# An antibody Fv against a bacterial DUF1858 domain

The target is a DUF1858 domain-containing protein from bacteria, and the sequence here may be a single domain of it. The binding site centres on an acidic stretch of helix and the glycine-rich loop that follows.

Target sequence: METLEDYLNRGIKEIIDSHPQVMDILNDYGIGCGACDVGTCLLKDIVSLHPISKEQEQALMNRIAAVL

Starting Fv: VH: QVQLQESGPGLVKPSQTLSLTCTVSAYSITDDDYWNWIRQHPGKGLEWIGYIFLADLTIYNPSLKSRVTISRDTSKNQFSLKLSSVTAADTAVYYCARREAGSGALSWGQGTTLTVSS VL: DIQMTQSPSSLSASVGDRVTITCRASQNKIFSFAWYQQKPGKVPKPLIYSTSTLQSGVPSRFSGSGSGTDFTLTISSLQPEDVATYFCHQRYGDQNTFGAGTKLELK

Folding the sequences together gives this model.
Amino acid sequence: METLEDYLNRGIKEIIDSHPQVMDILNDYGIGCGACDVGTCLLKDIVSLHPISKEQEQALMNRIAAVL
Amino acid sequence: QVQLQESGPGLVKPSQTLSLTCTVSAYSITDDDYWNWIRQHPGKGLEWIGYIFLADLTIYNPSLKSRVTISRDTSKNQFSLKLSSVTAADTAVYYCARREAGSGALSWGQGTTLTVSS
Amino acid sequence: DIQMTQSPSSLSASVGDRVTITCRASQNKIFSFAWYQQKPGKVPKPLIYSTSTLQSGVPSRFSGSGSGTDFTLTISSLQPEDVATYFCHQRYGDQNTFGAGTKLELK
Repeated sequence: METLEDYLNRGIKEIIDSHPQVMDILNDYGIGCGACDVGTCLLKDIVSLHPISKEQEQALMNRIAAVL
Repeated sequence: QVQLQESGPGLVKPSQTLSLTCTVSAYSITDDDYWNWIRQHPGKGLEWIGYIFLADLTIYNPSLKSRVTISRDTSKNQFSLKLSSVTAADTAVYYCARREAGSGALSWGQGTTLTVSS
Repeated sequence: DIQMTQSPSSLSASVGDRVTITCRASQNKIFSFAWYQQKPGKVPKPLIYSTSTLQSGVPSRFSGSGSGTDFTLTISSLQPEDVATYFCHQRYGDQNTFGAGTKLELK
């Protein structure tokens, strides 16, 4: 069984291919992955590079973890 | 079961700021849900304006972002829309709507007509 | 700016027909994609979210599919109560766009 930590270093396209709800969650936070649409961005990089508070980031990551 | 009701002035003059309030009942707006404003222009389709959710994070339609503020008052269980510098193009039926966390689906209010006219 | 082209704008079909409505995005993105039904005089009602997930309480004759730029709503066997206008809806980052709608009528 894989955990969120196992996914943080994976490309976003790979994650969405097996867990499509992750893209829904990212879109809720206004996080679009234009340059990362081809799957080269890591999950940790997409989230950390967007200007949200640490409280909002934790809530986002909790939602992602719940669907992995 | 959640109930949403829009209220506002009905008529606003060009260049003014429109202000609409959505009163939510049977449910609390402090949850992790998404509290939206959407409008429907006469004879046209739907246009999403924006939403507010957890920790007052707001996401706005980029075409409206410079003129839009969405806020909430959890003590009154209300959220509101302010749209500045209105023109006739802003005449529409305005809906508030809840999108439930974990779902893509909206629960719509009744809608309120807002007319921009001199 | 991402635009949604919904087709057809209107159609007539008989009870029992298979109905297909399409939306095409102006850009190839990984969208959160949904479908709504609006009956005359009513507010829009959700049918499908996440491209193919049926909203609770929606009849199984409704289905959704698609990826990239092309998305489809299908009604496998049209019923009289399906007379409505149907809207597609996409989300990508802060982009949030409805299609112009498809008016579905009997016969």

Structures, contacts and outcomes are all computational predictions, assessed at the interface rather than measured. Numbering runs sequentially along each chain. Each mutant is built on and compared with the reference, the best design so far.

## VH CDR2 and its partner loops

What happens with VH Y51R/L54M and VL I30W/Y92I?

VH Tyr51 hydrogen-bonds to the backbone of target Asn27 and Asp28, while Leu54 only grazes the target. VL Ile30 rests on target Ile16 and Met23, and Tyr92 on Met23, Gly32 and Cys33. The edits are predicted to be tolerated, leaving rank and reference unchanged. VH Arg51 keeps the backbone bonds, and Met54 meets target Gln56 and Ala59. VL Trp30 extends to target Lys13 and Cys33, perhaps offsetting the contacts Ile92 gives up.

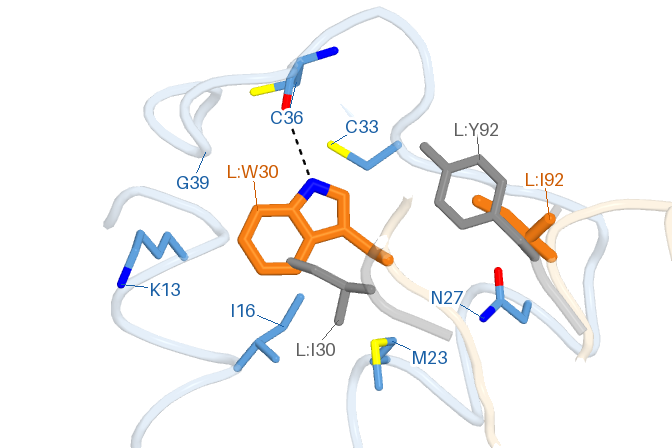
VL I30W/Y92I near target Ile16, Met23 and Cys33, with old side chains gray, new ones orange and target residues blue. Only one of the repeated predictions is pictured each time, with dashes for its possible hydrogen bonds; the text follows the consensus of the predictions, so the two can differ.

How does VH Y51S/F53I/A55L fare?

Besides Tyr51, this replaces Phe53, which lies against target Tyr29, and Ala55, whose backbone bonds to target Gln56. The mutant ranks lower, with no reliable placement on the target. Serine may be too short for the bonds that tyrosine and arginine both make.

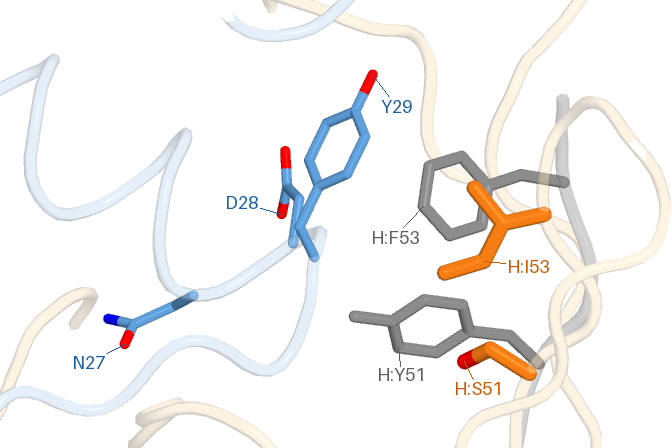
VH Y51S/F53I overlaid on the reference pose, beside target Asn27, Asp28 and Tyr29.

What about VH L54P/L57V/I59P with VL D94Y?

VH Leu57 contacts target Tyr29 and Gln56, and Ile59 contacts Tyr29 and Gly30. VH Leu54 and VL Asp94 are peripheral. The combination is predicted to be damaging, and its pose is uncertain. Prolines restrict the backbone and could distort CDR2.

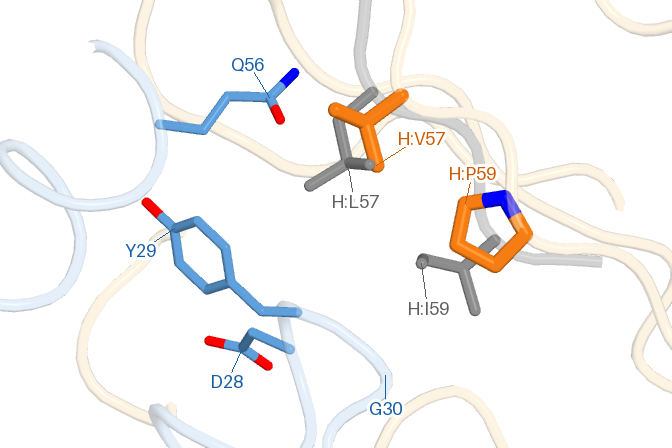
VH L57V/I59P overlaid on the reference pose, near target Tyr29, Gly30 and Gln56.

Where does VH L54Y/A55S/L57N/I59V rank?

These positions line the patch around target Tyr29 and Gln56. The mutant ranks lower, and the model cannot settle on a complex. Polar Asn57 and smaller Val59 may cover the target's ring less well.

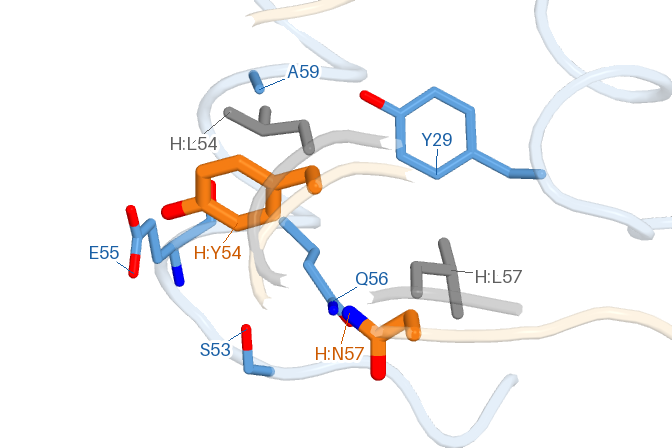
VH L54Y/L57N overlaid on the reference pose, near target Tyr29, Ser53 and Gln56.

What follows from VH Y34N/Y51I/L57N with VL S32T?

VH Tyr34 hydrogen-bonds to target Asp28 and Arg63, and VL Ser32 to Asp24 and Asn27. VH Tyr51 and Leu57 sit against target Asp28 and Tyr29, respectively. By the model, this mutant is far less likely to bind. No dependable pose emerges, possibly because both tyrosines around target Asp28 go at once.

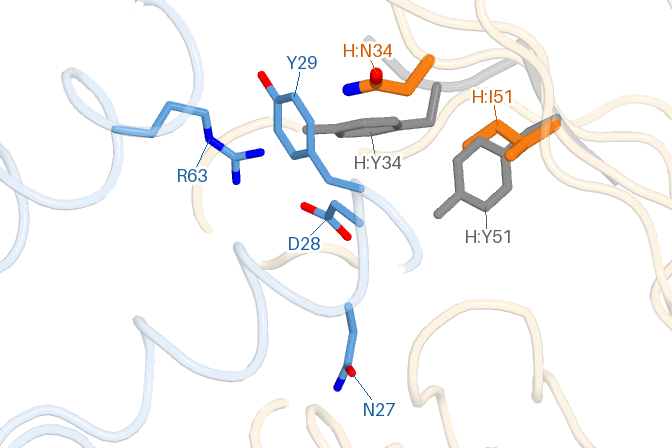
VH Y34N/Y51I overlaid on the reference pose, around target Asn27, Asp28 and Arg63.

## The VL loops along the helix

How does the model judge VH L57P with VL Y92R/G93D?

VH Leu57 covers target Tyr29. VL Tyr92 bonds to the backbone of target Cys33 and Gly34, and the Gly93 backbone bonds to Asn27. The edits are predicted to be severely damaging, leaving the pose unresolved. Replacing glycine may crowd this close approach, though the proline could also be responsible.

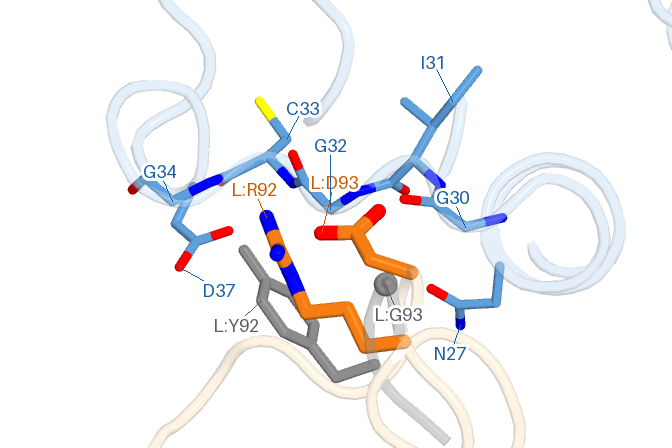
VL Y92R/G93D overlaid on the reference pose, along target Asn27 and Gly30 to Gly34.

What comes of VH L57D/G102N with VL K29D/R91K?

VL Lys29 and Arg91 form salt bridges with target Asp37 and Asp28, respectively. VH Leu57 lies on target Tyr29, and Gly102 has no stable contact. The mutant ranks lower and lacks a trustworthy pose. The added aspartates plausibly meet repulsion from an already acidic target.

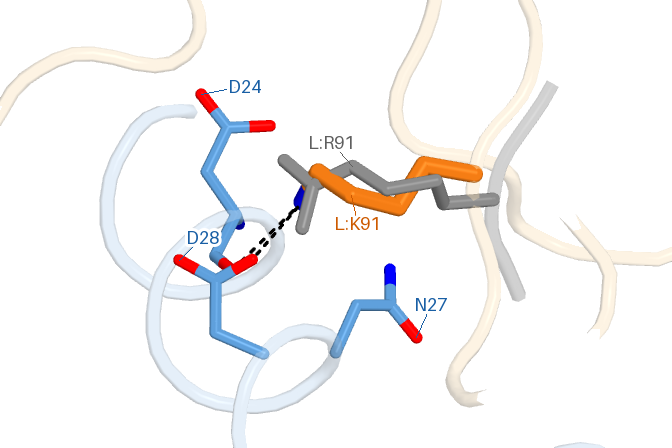
VL R91K beside target Asp24, Asn27 and Asp28.

What does VL I30Y/Y92T do?

Ile30 touches target Ile16 and Met23, while Tyr92 spans Met23 and the loop around Cys33. The pair is predicted to be advantageous and becomes the reference. VL Tyr30 keeps the hydrophobic contacts, adds target Cys33 and bonds through its backbone to Asn27, while Thr92 only brushes the target. As with Trp30/Ile92, a ring at VL 30 seems to take over space vacated at 92, although neither edit is tested alone.

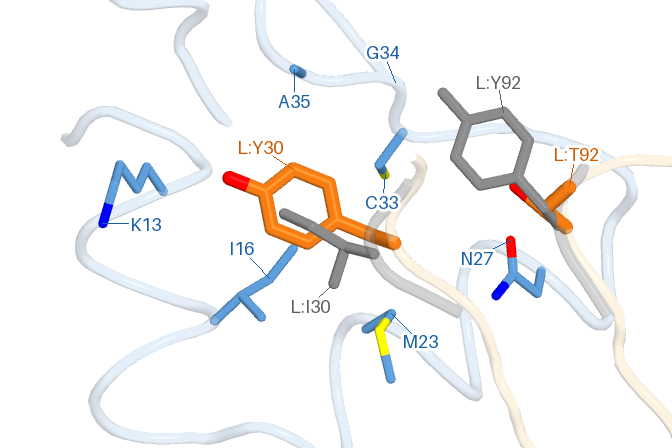
VL I30Y/Y92T near target Ile16, Met23, Asn27 and Cys33.

And VH A55Q/L57Y with VL R91T?

VH Ala55 now just skims target Gln56, and Leu57 contacts Tyr29 and Gln56. VL Arg91 still pairs with target Asp28. This mutant ranks far lower, without a convincing pose. Threonine probably cannot reach Asp28, and the larger VH residues may not fit.

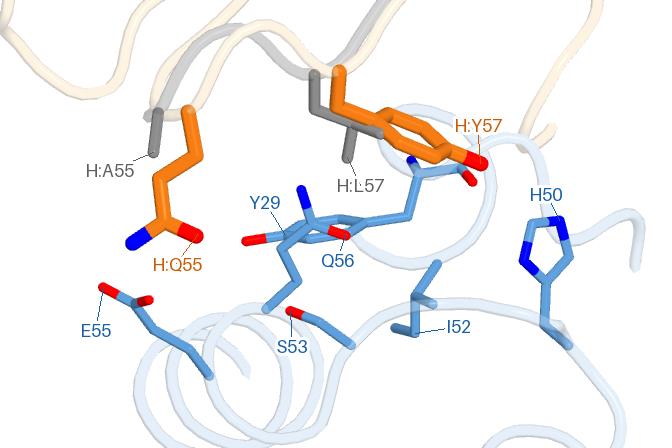
VH A55Q/L57Y overlaid on the reference pose, near target Tyr29, Ile52 and Gln56.

How does VH L57E/I59N with VL Y30H/D94N compare?

VH Leu57 and Ile59 flank target Tyr29. VL Tyr30 covers target Ile16, Met23 and Cys33, and Asp94 lies at the edge near Gly30. The model finds binding much less likely and gives no firm placement. More polar side chains presumably suit both hydrophobic patches poorly.

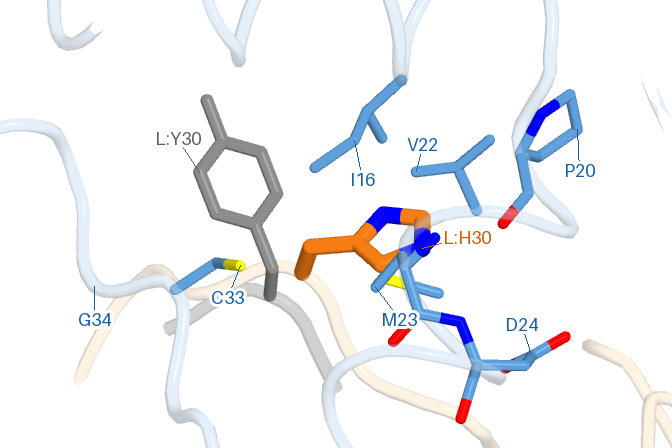
VL Y30H overlaid on the reference pose, facing target Ile16, Met23 and Cys33.

What is the effect of VH L57V with VL F31I/R91G?

VH Leu57 rests on target Tyr29. VL Phe31 lightly touches target Met23 and Asn27, and Arg91 engages Asn27 and Asp28. The set is predicted to be highly damaging, and the complex is poorly defined. Glycine leaves no side chain for Asp28, which may contribute.

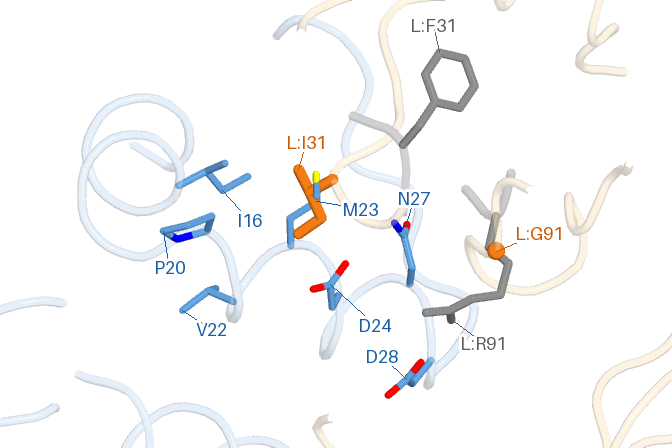
VL F31I/R91G overlaid on the reference pose, near target Met23, Asn27 and Asp28.

## Target Asp28 and the surfaces on either side

What results from VH Y34F/L54Y/S103N with VL R91Y?

VH Tyr34 bonds to target Asp28 and Arg63, Leu54 now contacts Tyr29, and Ser103 makes no lasting contact. VL Arg91 supplies a salt bridge to target Asp28. The mutant ranks higher and is carried forward as the reference.

The pose shifts. VH Phe34 settles on target Tyr29 and Gly30, Tyr54 lies across Pro51, Ile52 and Ser53, and Asn103 grazes Asp28. VH Phe53 and Leu57 leave target Tyr29 for Ile52 and Pro51. VL Tyr91 rests on target Asn27 and hydrogen-bonds to Asp28, so that salt bridge is dispensable here. The new aromatic packing may explain the gain, but L54Y also appeared in a lower-ranked mutant, so its value probably depends on its companions.

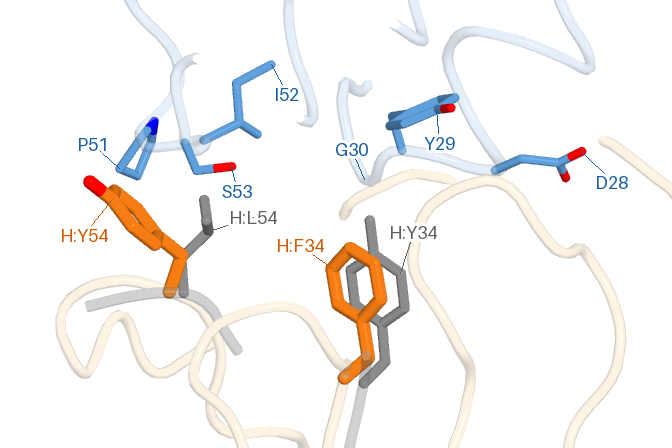
VH Y34F/L54Y near target Tyr29, Gly30 and Pro51 to Ser53, with the previous binder overlaid on the new pose.

Where does VH Y54F with VL Y91L/G93T land?

VH Tyr54 covers target Pro51 to Ser53. VL Tyr91 bonds to target Asp28, and Gly93 skirts Asn27 and Gly30 to Gly32. The mutant ranks far lower, and no pose is credible. Leucine cannot make the bond to Asp28 and threonine may crowd the loop, while the lost VH hydroxyl's role is unclear.

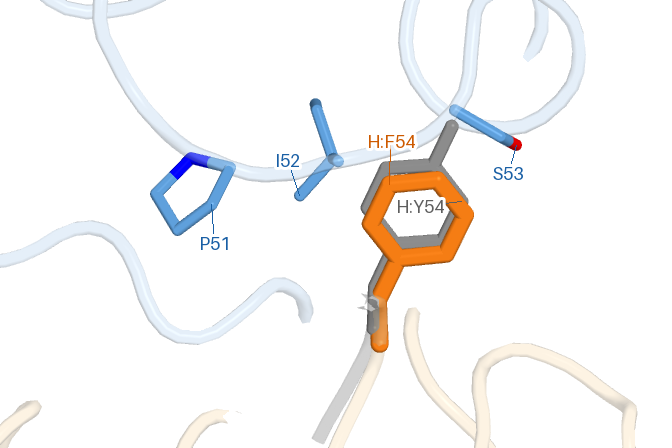
VH Y54F beside target Pro51, Ile52 and Ser53.

What changes with VH F53Y/A101V and VL T92S?

VH Phe53 contacts target Ile52, and Ala101 contacts Tyr29 and Gln56. VL Thr92 hardly reaches target Asn27. By the model, this mutant is more likely to bind, and it becomes the reference. VH Tyr53 hydrogen-bonds to the target Pro51 backbone, and Val101 keeps alanine's partners with more bulk. VL Ser92 bonds to target Asn27, while unedited Ser50 and Thr51 gain bonds to Asp28 and Asp24. VH Leu57 loses its contact with target Pro51. The added hydrogen bonds plausibly help, though no edit is isolated.

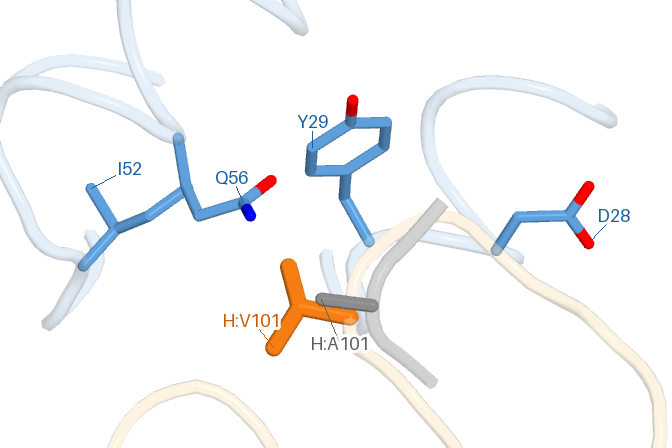
VH A101V among target Asp28, Tyr29, Ile52 and Gln56.

How does VH D32E with VL Y30V turn out?

VH Asp32 bonds to target Ser53 and touches Gln56. VL Tyr30 spans target Lys13, Ile16, Met23 and Cys33. The pair is predicted to be very damaging, with no reliable pose. Glutamate may overshoot Ser53, and valine may leave the hydrophobic patch exposed now that VL 92 is also small.

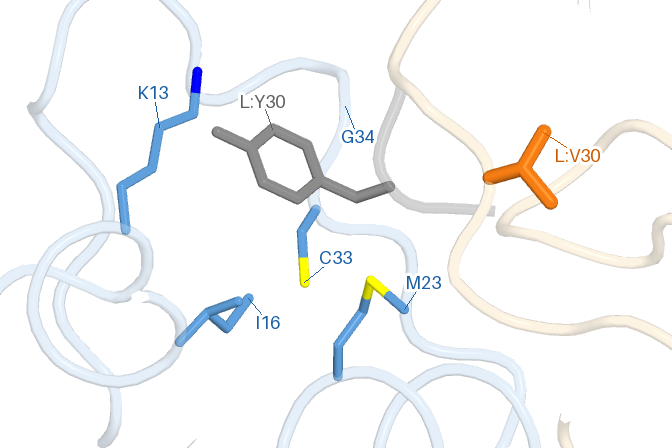
VL Y30V overlaid on the reference pose, near target Lys13, Ile16, Met23 and Cys33.

What about VH N103Y with VL Y30M/S32H/G93Y?

VH Asn103 skims target Asp28. VL Tyr30 covers the target's Met23 patch, Ser32 bonds to Asp24 and Asn27, and Gly93 lies beside the glycine-rich loop. The mutant ranks far lower and cannot be placed with confidence. Rings at VL 32 and 93 may be too bulky so close to the target.

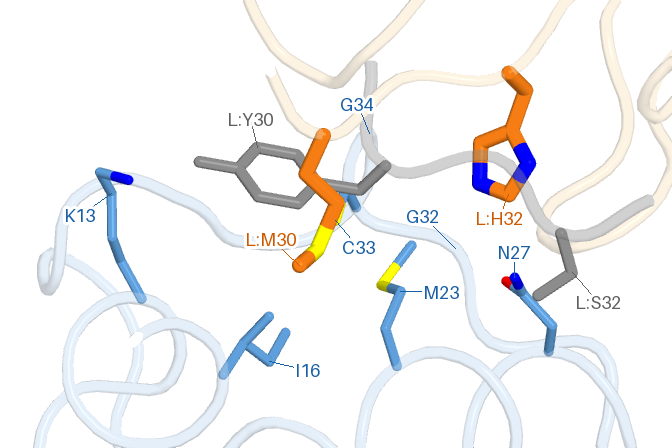
VL Y30M/S32H near target Ile16, Met23, Asn27 and Cys33.

## What the target wants

The best design carries VH Y34F/F53Y/L54Y/A101V/S103N and VL I30Y/R91Y/Y92S. It ranks far above the start, and its predicted interface is moderately confident.

Its sequence: VH: QVQLQESGPGLVKPSQTLSLTCTVSAYSITDDDFWNWIRQHPGKGLEWIGYIYYADLTIYNPSLKSRVTISRDTSKNQFSLKLSSVTAADTAVYYCARREVGNGALSWGQGTTLTVSS VL: DIQMTQSPSSLSASVGDRVTITCRASQNKYFSFAWYQQKPGKVPKPLIYSTSTLQSGVPSRFSGSGSGTDFTLTISSLQPEDVATYFCHQYSGDQNTFGAGTKLELK

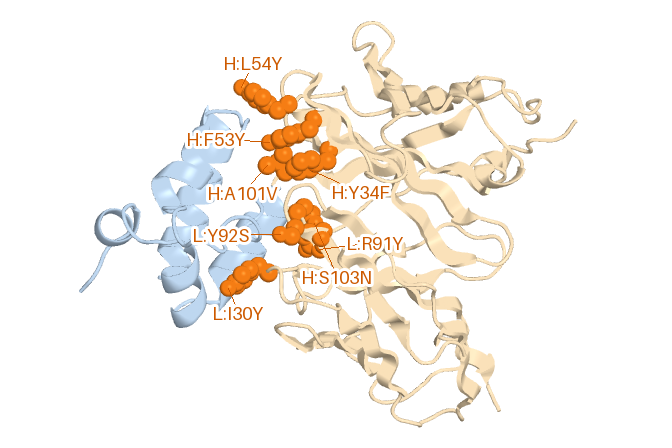
The final complex, with the target pale blue, the binder pale orange and side chains that differ from the start as orange spheres.

The predictions favor hydrogen-bond partners for target Asp24, Asn27 and Asp28: small hydroxyl side chains at VL 32, 50, 51 and 92, tyrosine at VL 91, and backbone bonds to Asp28 from VH Arg99 and Gly102.

Around that polar centre, they favor VL Tyr30 over target Ile16, Met23 and Cys33, and hydrophobic VH Phe34 and Val101 against target Tyr29. Target Pro51 to Ser53 suit tyrosines at VH 53 and 54, with VH Asp32 bonding to Ser53.

They disfavor prolines in VH CDR2, added acidic residues, bulk at VL 32 or 93, and side chains at VL 91 that cannot bond to target Asp28. Every mutant replacing VH Leu57 also ranks lower, though all predate the shift in pose. Because edits always come in groups, these preferences are inferences from combinations.